# Side-chain changes in a nanobody against a phage coil-containing protein

Target, a coil-containing protein from unclassified Caudoviricetes (possibly one domain of it): MNVAEIINKVEMLEDGMKRTSNAITLGLVAGSPQHVIDGLLNDYKRYSAEYYRFMQTKVEIDNGLREVIQITWDGSFYRDVIQNRGTGEYHVSYTNNIKWAKVFTDEKELQTAIEHVKKENYEYKLLKKR

Starting binder, a 117-residue nanobody: QVQLQESGGGLVQPGGSLRLSCAASGSPIKDHAVGWYRQAPGKQREPVAISALGGDPFYAEPVKGRFTISRDNAQNKVYLQMNSLKPEDTAVYYCWLLNLLLSSESWGQGTQVTVSS

The predicted pose of the binder on its target:
Amino acid sequence: MNVAEIINKVEMLEDGMKRTSNAITLGLVAGSPQHVIDGLLNDYKRYSAEYYRFMQTKVEIDNGLREVIQITWDGSFYRDVIQNRGTGEYHVSYTNNIKWAKVFTDEKELQTAIEHVKKENYEYKLLKKR
Amino acid sequence: QVQLQESGGGLVQPGGSLRLSCAASGSPIKDHAVGWYRQAPGKQREPVAISALGGDPFYAEPVKGRFTISRDNAQNKVYLQMNSLKPEDTAVYYCWLLNLLLSSESWGQGTQVTVSS
């Protein structure tokens, strides 16, 4: 399960807990049979248990390296390093679309990319990507 | 064990207002469904207002627009603001808490509200 899937799962579980709590309220005021109320309470307990399990993983991801490099002067993002076939020189490829930006999860890879950006005389900043 | 203590009941004229308060001890209310029920003489106890952990509060149809439930999680209290009171609102009002994880209810001892000329 990737980072986006874990974040979405946590949000879906929060919504399930809220919806189940509200359904319990409506069932109580409507005089629903006890077995219906008990079923909703069990659903709430399942959502709650799963929520806390995935929330622990989300905290670990939020603390892990997951960054993109943005060029400060034009707002573009580091995408790739390519080699000019005519000169043999390496150049950074940039994109205006954050969806195509390289997401760094390894510190050595990030530092290497920063050195390439510095060789091109650009100022940069790091942004946390979720 | 959660303990609930109501206050703020009394005698009031039609059209008047009262604010009920419920102090909870033994557990934080932020994690629970909380609310107010009432029981008029000769009638079954009925829900009045309930604050669950999601969505808007529930209000019984006869009190909608006149009563407002609220919480103070920091002081561990639940409130019921009752406006435009009518004689048919005369009842004992009970604070109620449902622990969703333990599937257990707690009730206060009740506070009398009397709406009369």

The site lay on the target's helices. The binder's CDR2 met the target's Ser21, Thr25 and Val29, with framework residue Pro47 also against Val29. CDR3 met the target's Ile24, Leu28, Tyr44 and Lys45. Numbering runs sequentially along each chain, without an antibody scheme.

All structures and outcomes here were computed, and none was measured. Each candidate was built on the current lead, initially the starting binder, and compared with it.

## 1. Positions 52 and 53

The first candidate had aspartate in place of Ala52 and tyrosine in place of Leu53. In this stretch of CDR2, Ala52 had packed against the target's Ser21, and Leu53 had made a backbone hydrogen bond to it.

The predicted interface was plausibly less stable, and both changes were dropped. No reliable pose emerged. Added charge or bulk beside that serine may have been responsible.

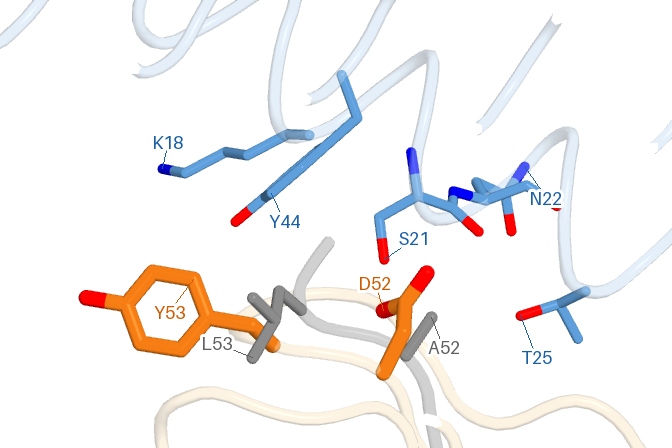
Aspartate 52 and tyrosine 53, laid onto the earlier pose near the target's Ser21, Asn22 and Thr25, with old side chains gray, new ones orange and target residues blue. Here and below, any dashes link polar atoms that lie close in one sampled model; the description keeps to bonds found in a majority of the models.

## 2. Positions 98 and 103

CDR3 received methionine in place of Leu98 and tyrosine in place of Ser103. Leu98 had grazed the target's Ile24, Leu28 and Leu41, while Ser103 had hydrogen-bonded to its Lys45.

Predicted affinity was reduced, so the starting binder stayed. The complex could not be modelled with confidence. Tyrosine holds its hydroxyl much farther out than serine and may have missed the lysine.

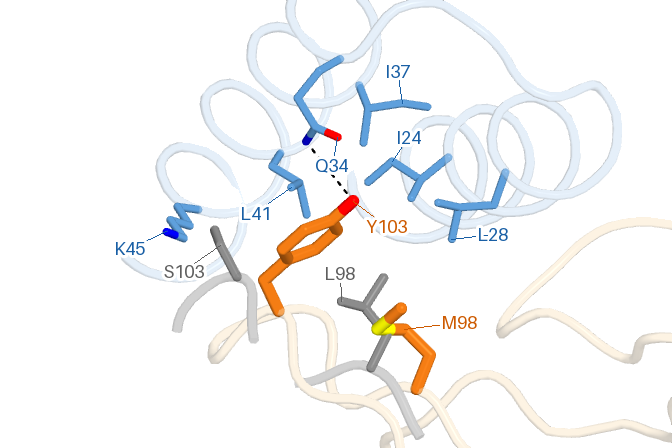
Methionine 98 and tyrosine 103 with the target's Ile24, Leu28, Leu41 and Lys45.

## 3. Positions 33 and 53

This candidate carried leucine in place of Ala33 and valine in place of Leu53. Ala33, in CDR1, had no consistent contact, and Leu53 had the backbone bond to the target's Ser21.

The modelled complex was more stable, and this became the current lead. Leu33 packed against the target's Ile24, which the binder's Leu100 gave up, and Val53 kept the backbone bond. Either the new hydrophobic contact or the shorter side chain at 53 could have helped.

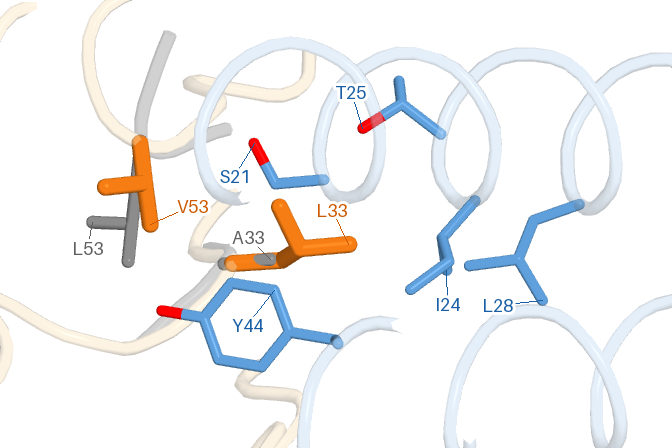
Leucine 33 and valine 53 with the target's Ser21, Ile24, Thr25 and Leu28.

## 4. Positions 55 and 101

The changes were tyrosine in place of Gly55 in CDR2 and valine in place of Leu101 in CDR3. Gly55 had brushed the target's Asn22, and Leu101 had rested on its Tyr44.

The variant showed much poorer predicted binding and was set aside. It had no dependable pose. The loop may have needed glycine's flexibility, or valine may have fallen short of the target's ring.

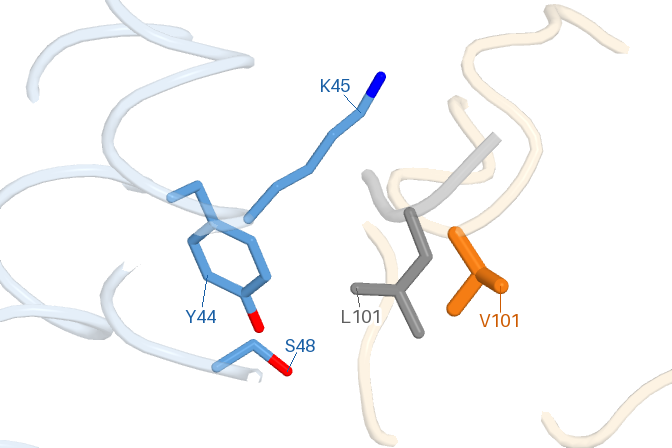
Valine 101, laid onto the earlier pose beside the target's Tyr44, Lys45 and Ser48.

## 5. Position 100

The only change was phenylalanine in place of Leu100, a CDR3 residue that had packed against the target's Tyr44.

In the prediction it underperformed the current lead, which stayed. Phe100 touched the target's Ser21, Ile24, Leu41 and Tyr44, and the binder's Leu33 gained the target's Thr25. However, the binder's Leu101 lost Tyr44, so the rigid ring may have made its contacts at a neighbor's expense.

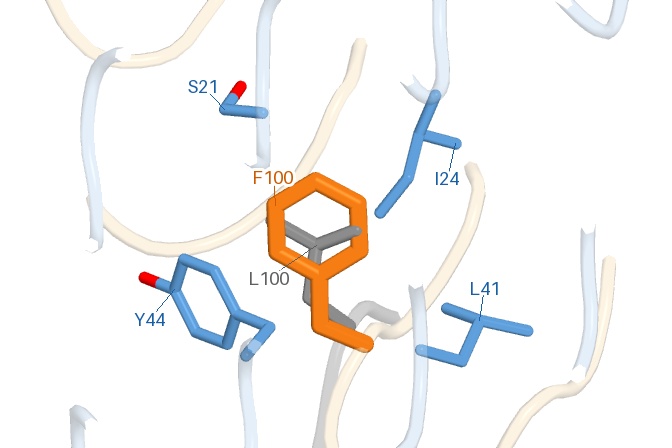
Phenylalanine 100 with the target's Ser21, Ile24, Leu41 and Tyr44.

## 6. Positions 50 and 100

This candidate had threonine in place of Ile50 and valine in place of Leu100. Ile50, in CDR2, had lain against the target's Thr25, and Leu100 against its Tyr44.

The computed interface was plausibly far less stable, and neither change was kept. No trustworthy pose was found. Both changes removed hydrophobic surface from contacting residues, a likely cost that could not be divided between them.

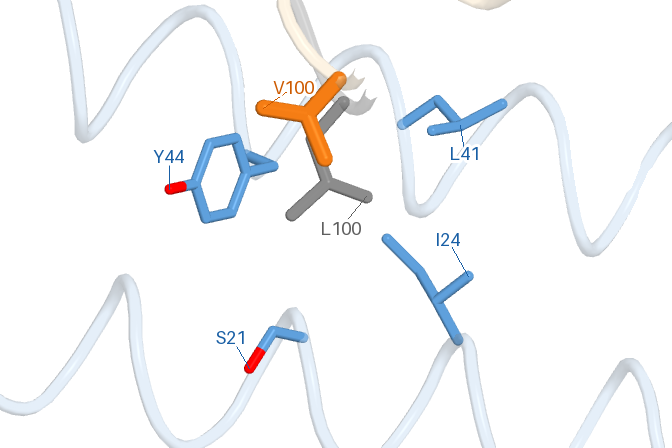
Valine 100, laid onto the earlier pose among the target's Ser21, Ile24, Leu41 and Tyr44.

## 7. Positions 52 and 101

Next came valine in place of Ala52 and serine in place of Leu101. Ala52 had lightly touched the target's Ser21, Asn22 and Thr25, and Leu101 had packed on its Tyr44.

Expected affinity fell, leaving the current lead in place. Val52 packed against the target's Ser21 and Thr25, but Ser101 only skimmed its Lys45. Losing leucine's cover over the aromatic ring may have outweighed any gain in CDR2.

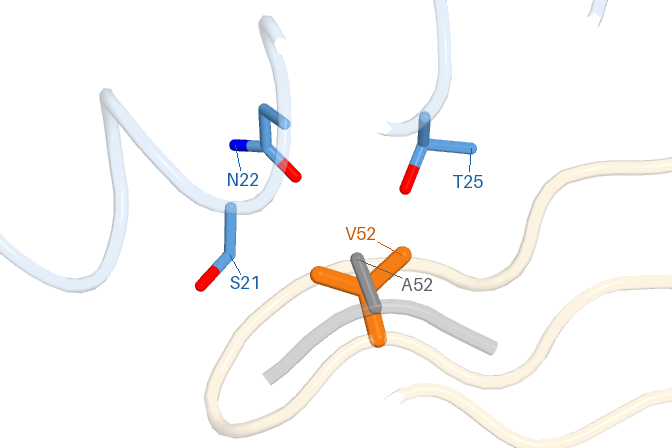
Valine 52 with the target's Ser21, Asn22 and Thr25.

## 8. Position 51

CDR2 received tyrosine in place of Ser51, which had made no lasting contact with the target.

The complex was predicted to be more stable, and this became the current lead. Tyr51 itself only grazed the target's Thr25. Around it, the binder's Ile50 gained the target's Leu28 and Val29, and Ala52 gained its Ser21, although the binder's Leu33 lost Ile24. The benefit was probably indirect, with the ring positioning CDR2 so that its neighbors packed better.

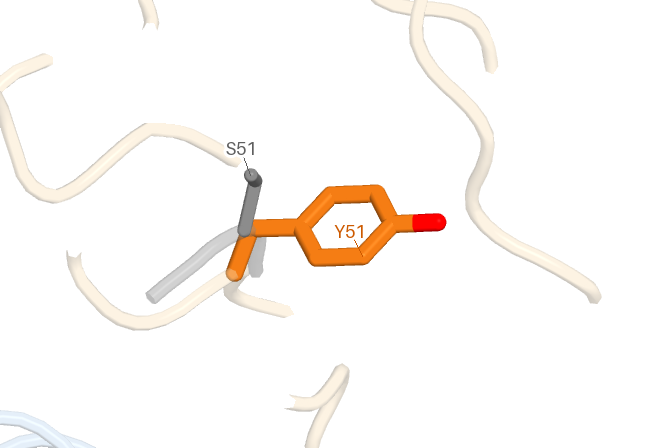
Tyrosine in place of Ser51, with no target residue close enough to be drawn.

## 9. Positions 51 and 59

The changes, both in CDR2, were tryptophan in place of Tyr51 and isoleucine in place of Tyr59. The tyrosines had just reached the target's Thr25 and Val29, respectively.

The variant showed poorer modelled binding and was dropped. Neither new residue held a contact. The binder's Leu33 regained the target's Ile24, but Ile50 lost Leu28 and Val29, and Ala52 lost Ser21. This reversal suggested that tryptophan did not support the loop as tyrosine had, though Ile59 could have contributed.

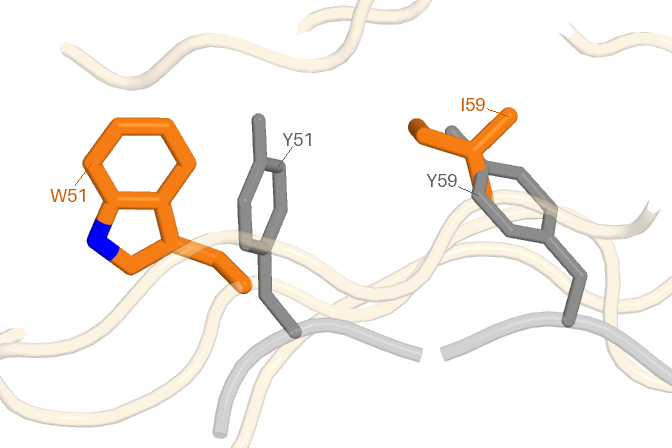
Tryptophan 51 and isoleucine 59, with no target residue near enough to be drawn.

## 10. Positions 52 and 58

This candidate carried threonine in place of Ala52 and methionine in place of Phe58, both in CDR2. Ala52 had packed on the target's Ser21 and Asn22, and Phe58 on its Asn22, Thr25 and Leu26.

It was computed to underperform the current lead and was not kept. Thr52 exchanged the target's Ser21 for Thr25, while Met58 kept the ring's partners and added Val29. These contacts did not explain the decline.

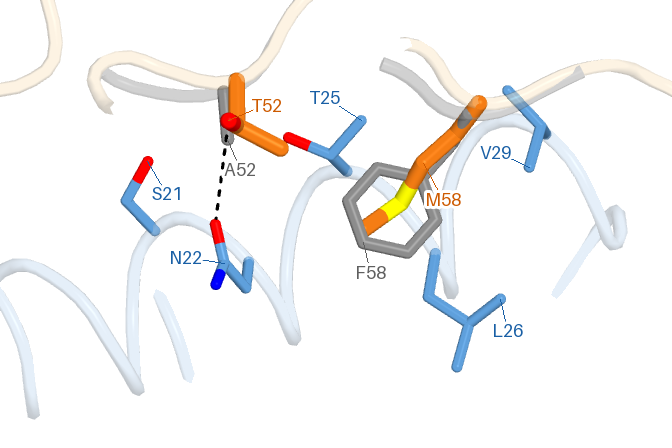
Threonine 52 and methionine 58 with the target's Ser21, Asn22, Thr25, Leu26 and Val29.

## 11. Positions 51 and 100

Here the binder had asparagine in place of Tyr51 and tyrosine in place of Leu100. Tyr51 had brushed the target's Thr25, and Leu100 had packed against its Ile24 and Tyr44.

The predicted interface was plausibly much less stable, so the current lead stayed. Tyr100 kept leucine's partners and hydrogen-bonded to the target's Ser21. Asn51 made no steady contact, the binder's Ile50 lost the target's Leu28 and Val29, and Ala52 lost Asn22. The new bond apparently could not offset looser CDR2 packing or the bulk at 100.

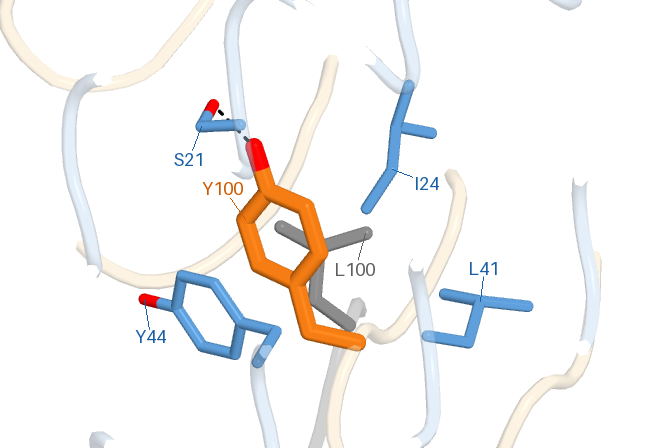
Tyrosine 100 with the target's Ser21, Ile24, Leu41 and Tyr44.

## 12. Positions 53 and 54

CDR2 received leucine in place of Val53 and phenylalanine in place of Gly54. Val53 had both packed on the target's Ser21 and bonded to it through the backbone, while Gly54 had grazed its Lys18.

Predicted affinity was reduced, and the pair was discarded. Leu53 packed on the target's Ser21 and Tyr44, and Phe54 on its Met17 and Lys18. The backbone bond disappeared, and the binder's Ala52 lost the target's Ser21 and Asn22. Together, the larger side chains may have lifted the loop away.

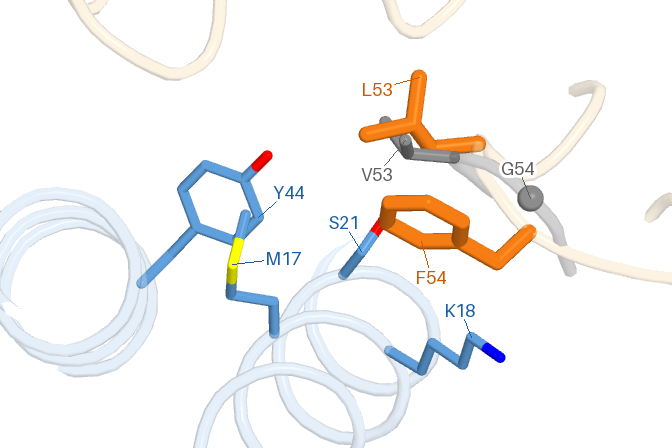
Leucine 53 and phenylalanine 54 with the target's Met17, Lys18, Ser21 and Tyr44.

## 13. Position 100

This candidate had only tyrosine in place of Leu100, which had packed against the target's Ile24 and Tyr44.

The modelled complex was far less stable, and the current lead remained. No reliable pose emerged, so this change was costly even with the binder's Tyr51 intact. Taken with phenylalanine, it suggested that rings fit poorly here, and a ring with a polar tip more poorly still.

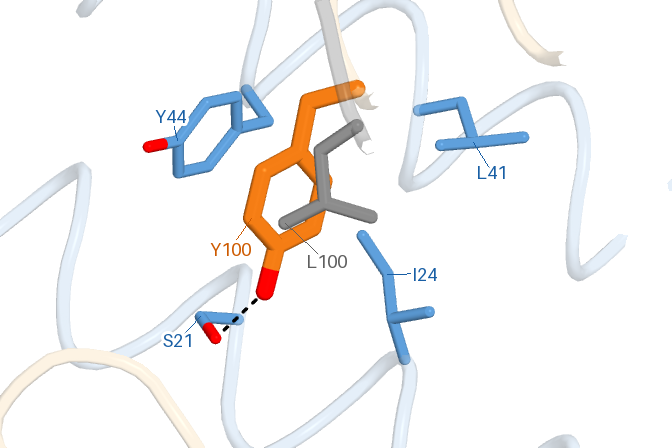
Tyrosine in place of Leu100, with the target's Ser21, Ile24, Leu41 and Tyr44.

## 14. Positions 52 and 101

The changes were histidine in place of Ala52 and tyrosine in place of Leu101. Ala52 had lain against the target's Ser21 and Asn22, and Leu101 against its Tyr44.

The variant showed much poorer predicted binding and was set aside. His52 hydrogen-bonded to the target's Asn22 and packed on Asn22 and Thr25, while Tyr101 kept Tyr44. The binder's Leu33 gained the target's Ile24, but Ile50 lost Leu28 and Val29, and Phe58 lost Asn22. Histidine's bulk may have unseated CDR2, though it was not tested alone.

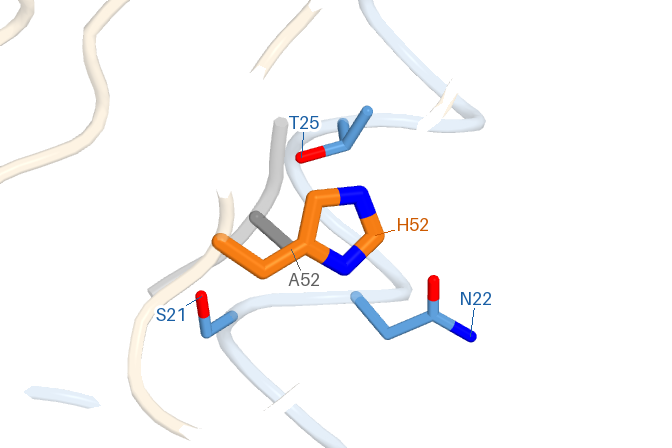
Histidine 52 with the target's Ser21, Asn22 and Thr25.

## 15. Positions 51 and 52

This candidate had glutamine in place of Tyr51 and valine in place of Ala52. Tyr51 had skimmed the target's Thr25, and Ala52 had packed on its Ser21 and Asn22.

In the prediction it fell far behind the current lead and was dropped. Gln51 held no contact, and Val52 packed on the target's Asn22 and Thr25. Again the binder's Leu33 gained the target's Ile24, while Ile50 lost Leu28 and Val29, and Phe58 lost Asn22. Either removing the ring or enlarging its neighbor could have shifted the loop.

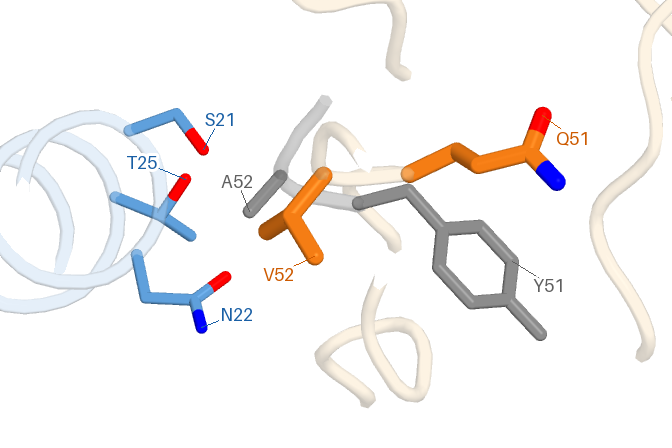
Glutamine 51 and valine 52 with the target's Ser21, Asn22 and Thr25.

## 16. Positions 33 and 53

The binder received alanine in place of Leu33 and alanine in place of Val53. Leu33 had only brushed the target's Ser21, Ile24, Thr25 and Leu28. Val53 had packed on its Ser21 and made the backbone bond.

The computed interface was plausibly more stable, and this became the current lead. Ala33 grazed the target's Thr25, Ala53 kept the backbone bond, and the binder's Asp56 gained packing on the target's Asn22. Trimming one or both side chains may have let CDR2 settle closer.

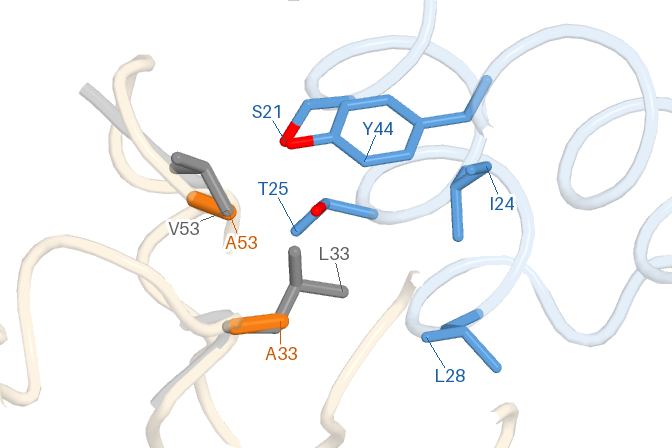
Alanines 33 and 53 with the target's Ser21, Ile24, Thr25 and Leu28.

## 17. Position 50

The single change was asparagine in place of Ile50, which had packed against the target's Thr25, Leu28 and Val29.

Predicted affinity was greatly reduced, and the current lead stayed. The variant could not be placed with confidence. A polar amide probably made a poor partner for this largely hydrophobic patch, consistent with the earlier candidate carrying threonine here.

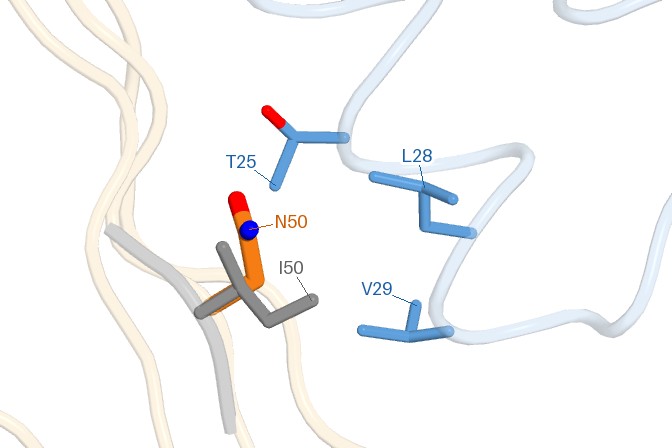
Asparagine 50, laid onto the earlier pose beside the target's Thr25, Leu28 and Val29.

## The final design

The best design was candidate 16: QVQLQESGGGLVQPGGSLRLSCAASGSPIKDHAVGWYRQAPGKQREPVAIYAAGGDPFYAEPVKGRFTISRDNAQNKVYLQMNSLKPEDTAVYYCWLLNLLLSSESWGQGTQVTVSS

It was predicted to bind far better than the start, with a confidently modelled interface. Position 33 had returned to alanine, leaving only tyrosine in place of Ser51 and alanine in place of Leu53.

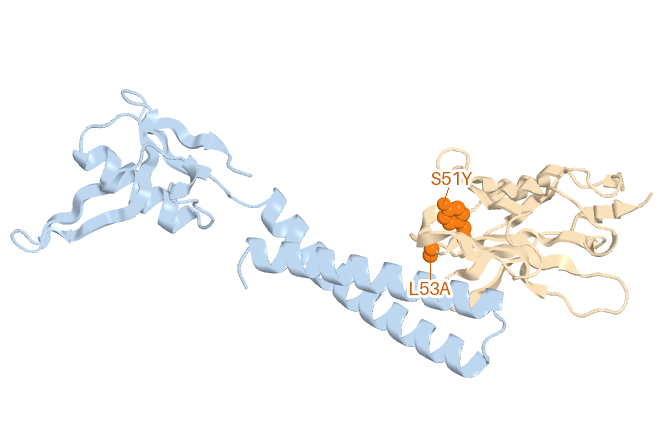
The whole final complex, with the target pale blue, the binder pale orange and the side chains that differ from the start as orange spheres.

## What this target wants from a binder

The predictions favored aliphatic side chains against the target's hydrophobic surface. The binder's Ile50 covered the target's Thr25, Leu28 and Val29. In CDR3, Leu100 met the target's Ser21, Ile24, Leu41 and Tyr44, and Leu101 met its Tyr44 and Lys45. The binder's Phe58 lay across the target's Asn22, Thr25, Leu26 and Val29. Pro47 on the target's Val29 and Trp96 on its Leu28 completed the packing, but were never varied.

Near the target's Ser21 and Asn22, the predictions favored small residues, with alanine at binder positions 52 and 53, although those positions were only changed alongside others. Hydrogen bonds joined the binder's Ala53 backbone to the target's Ser21, Asp56 to Asn22, and Ser103 to Lys45. Tyrosine was preferred at binder position 51, apparently as support for the loop.

The clearest things to avoid were polar asparagine at binder position 50 and aromatic rings at 100. Candidates that enlarged Ala52, or replaced Leu101 or the glycines at 54 and 55, also had poorer predictions, always with a second change present. New contacts did not rescue a candidate when its neighbors lost their packing, especially that of the binder's Ile50.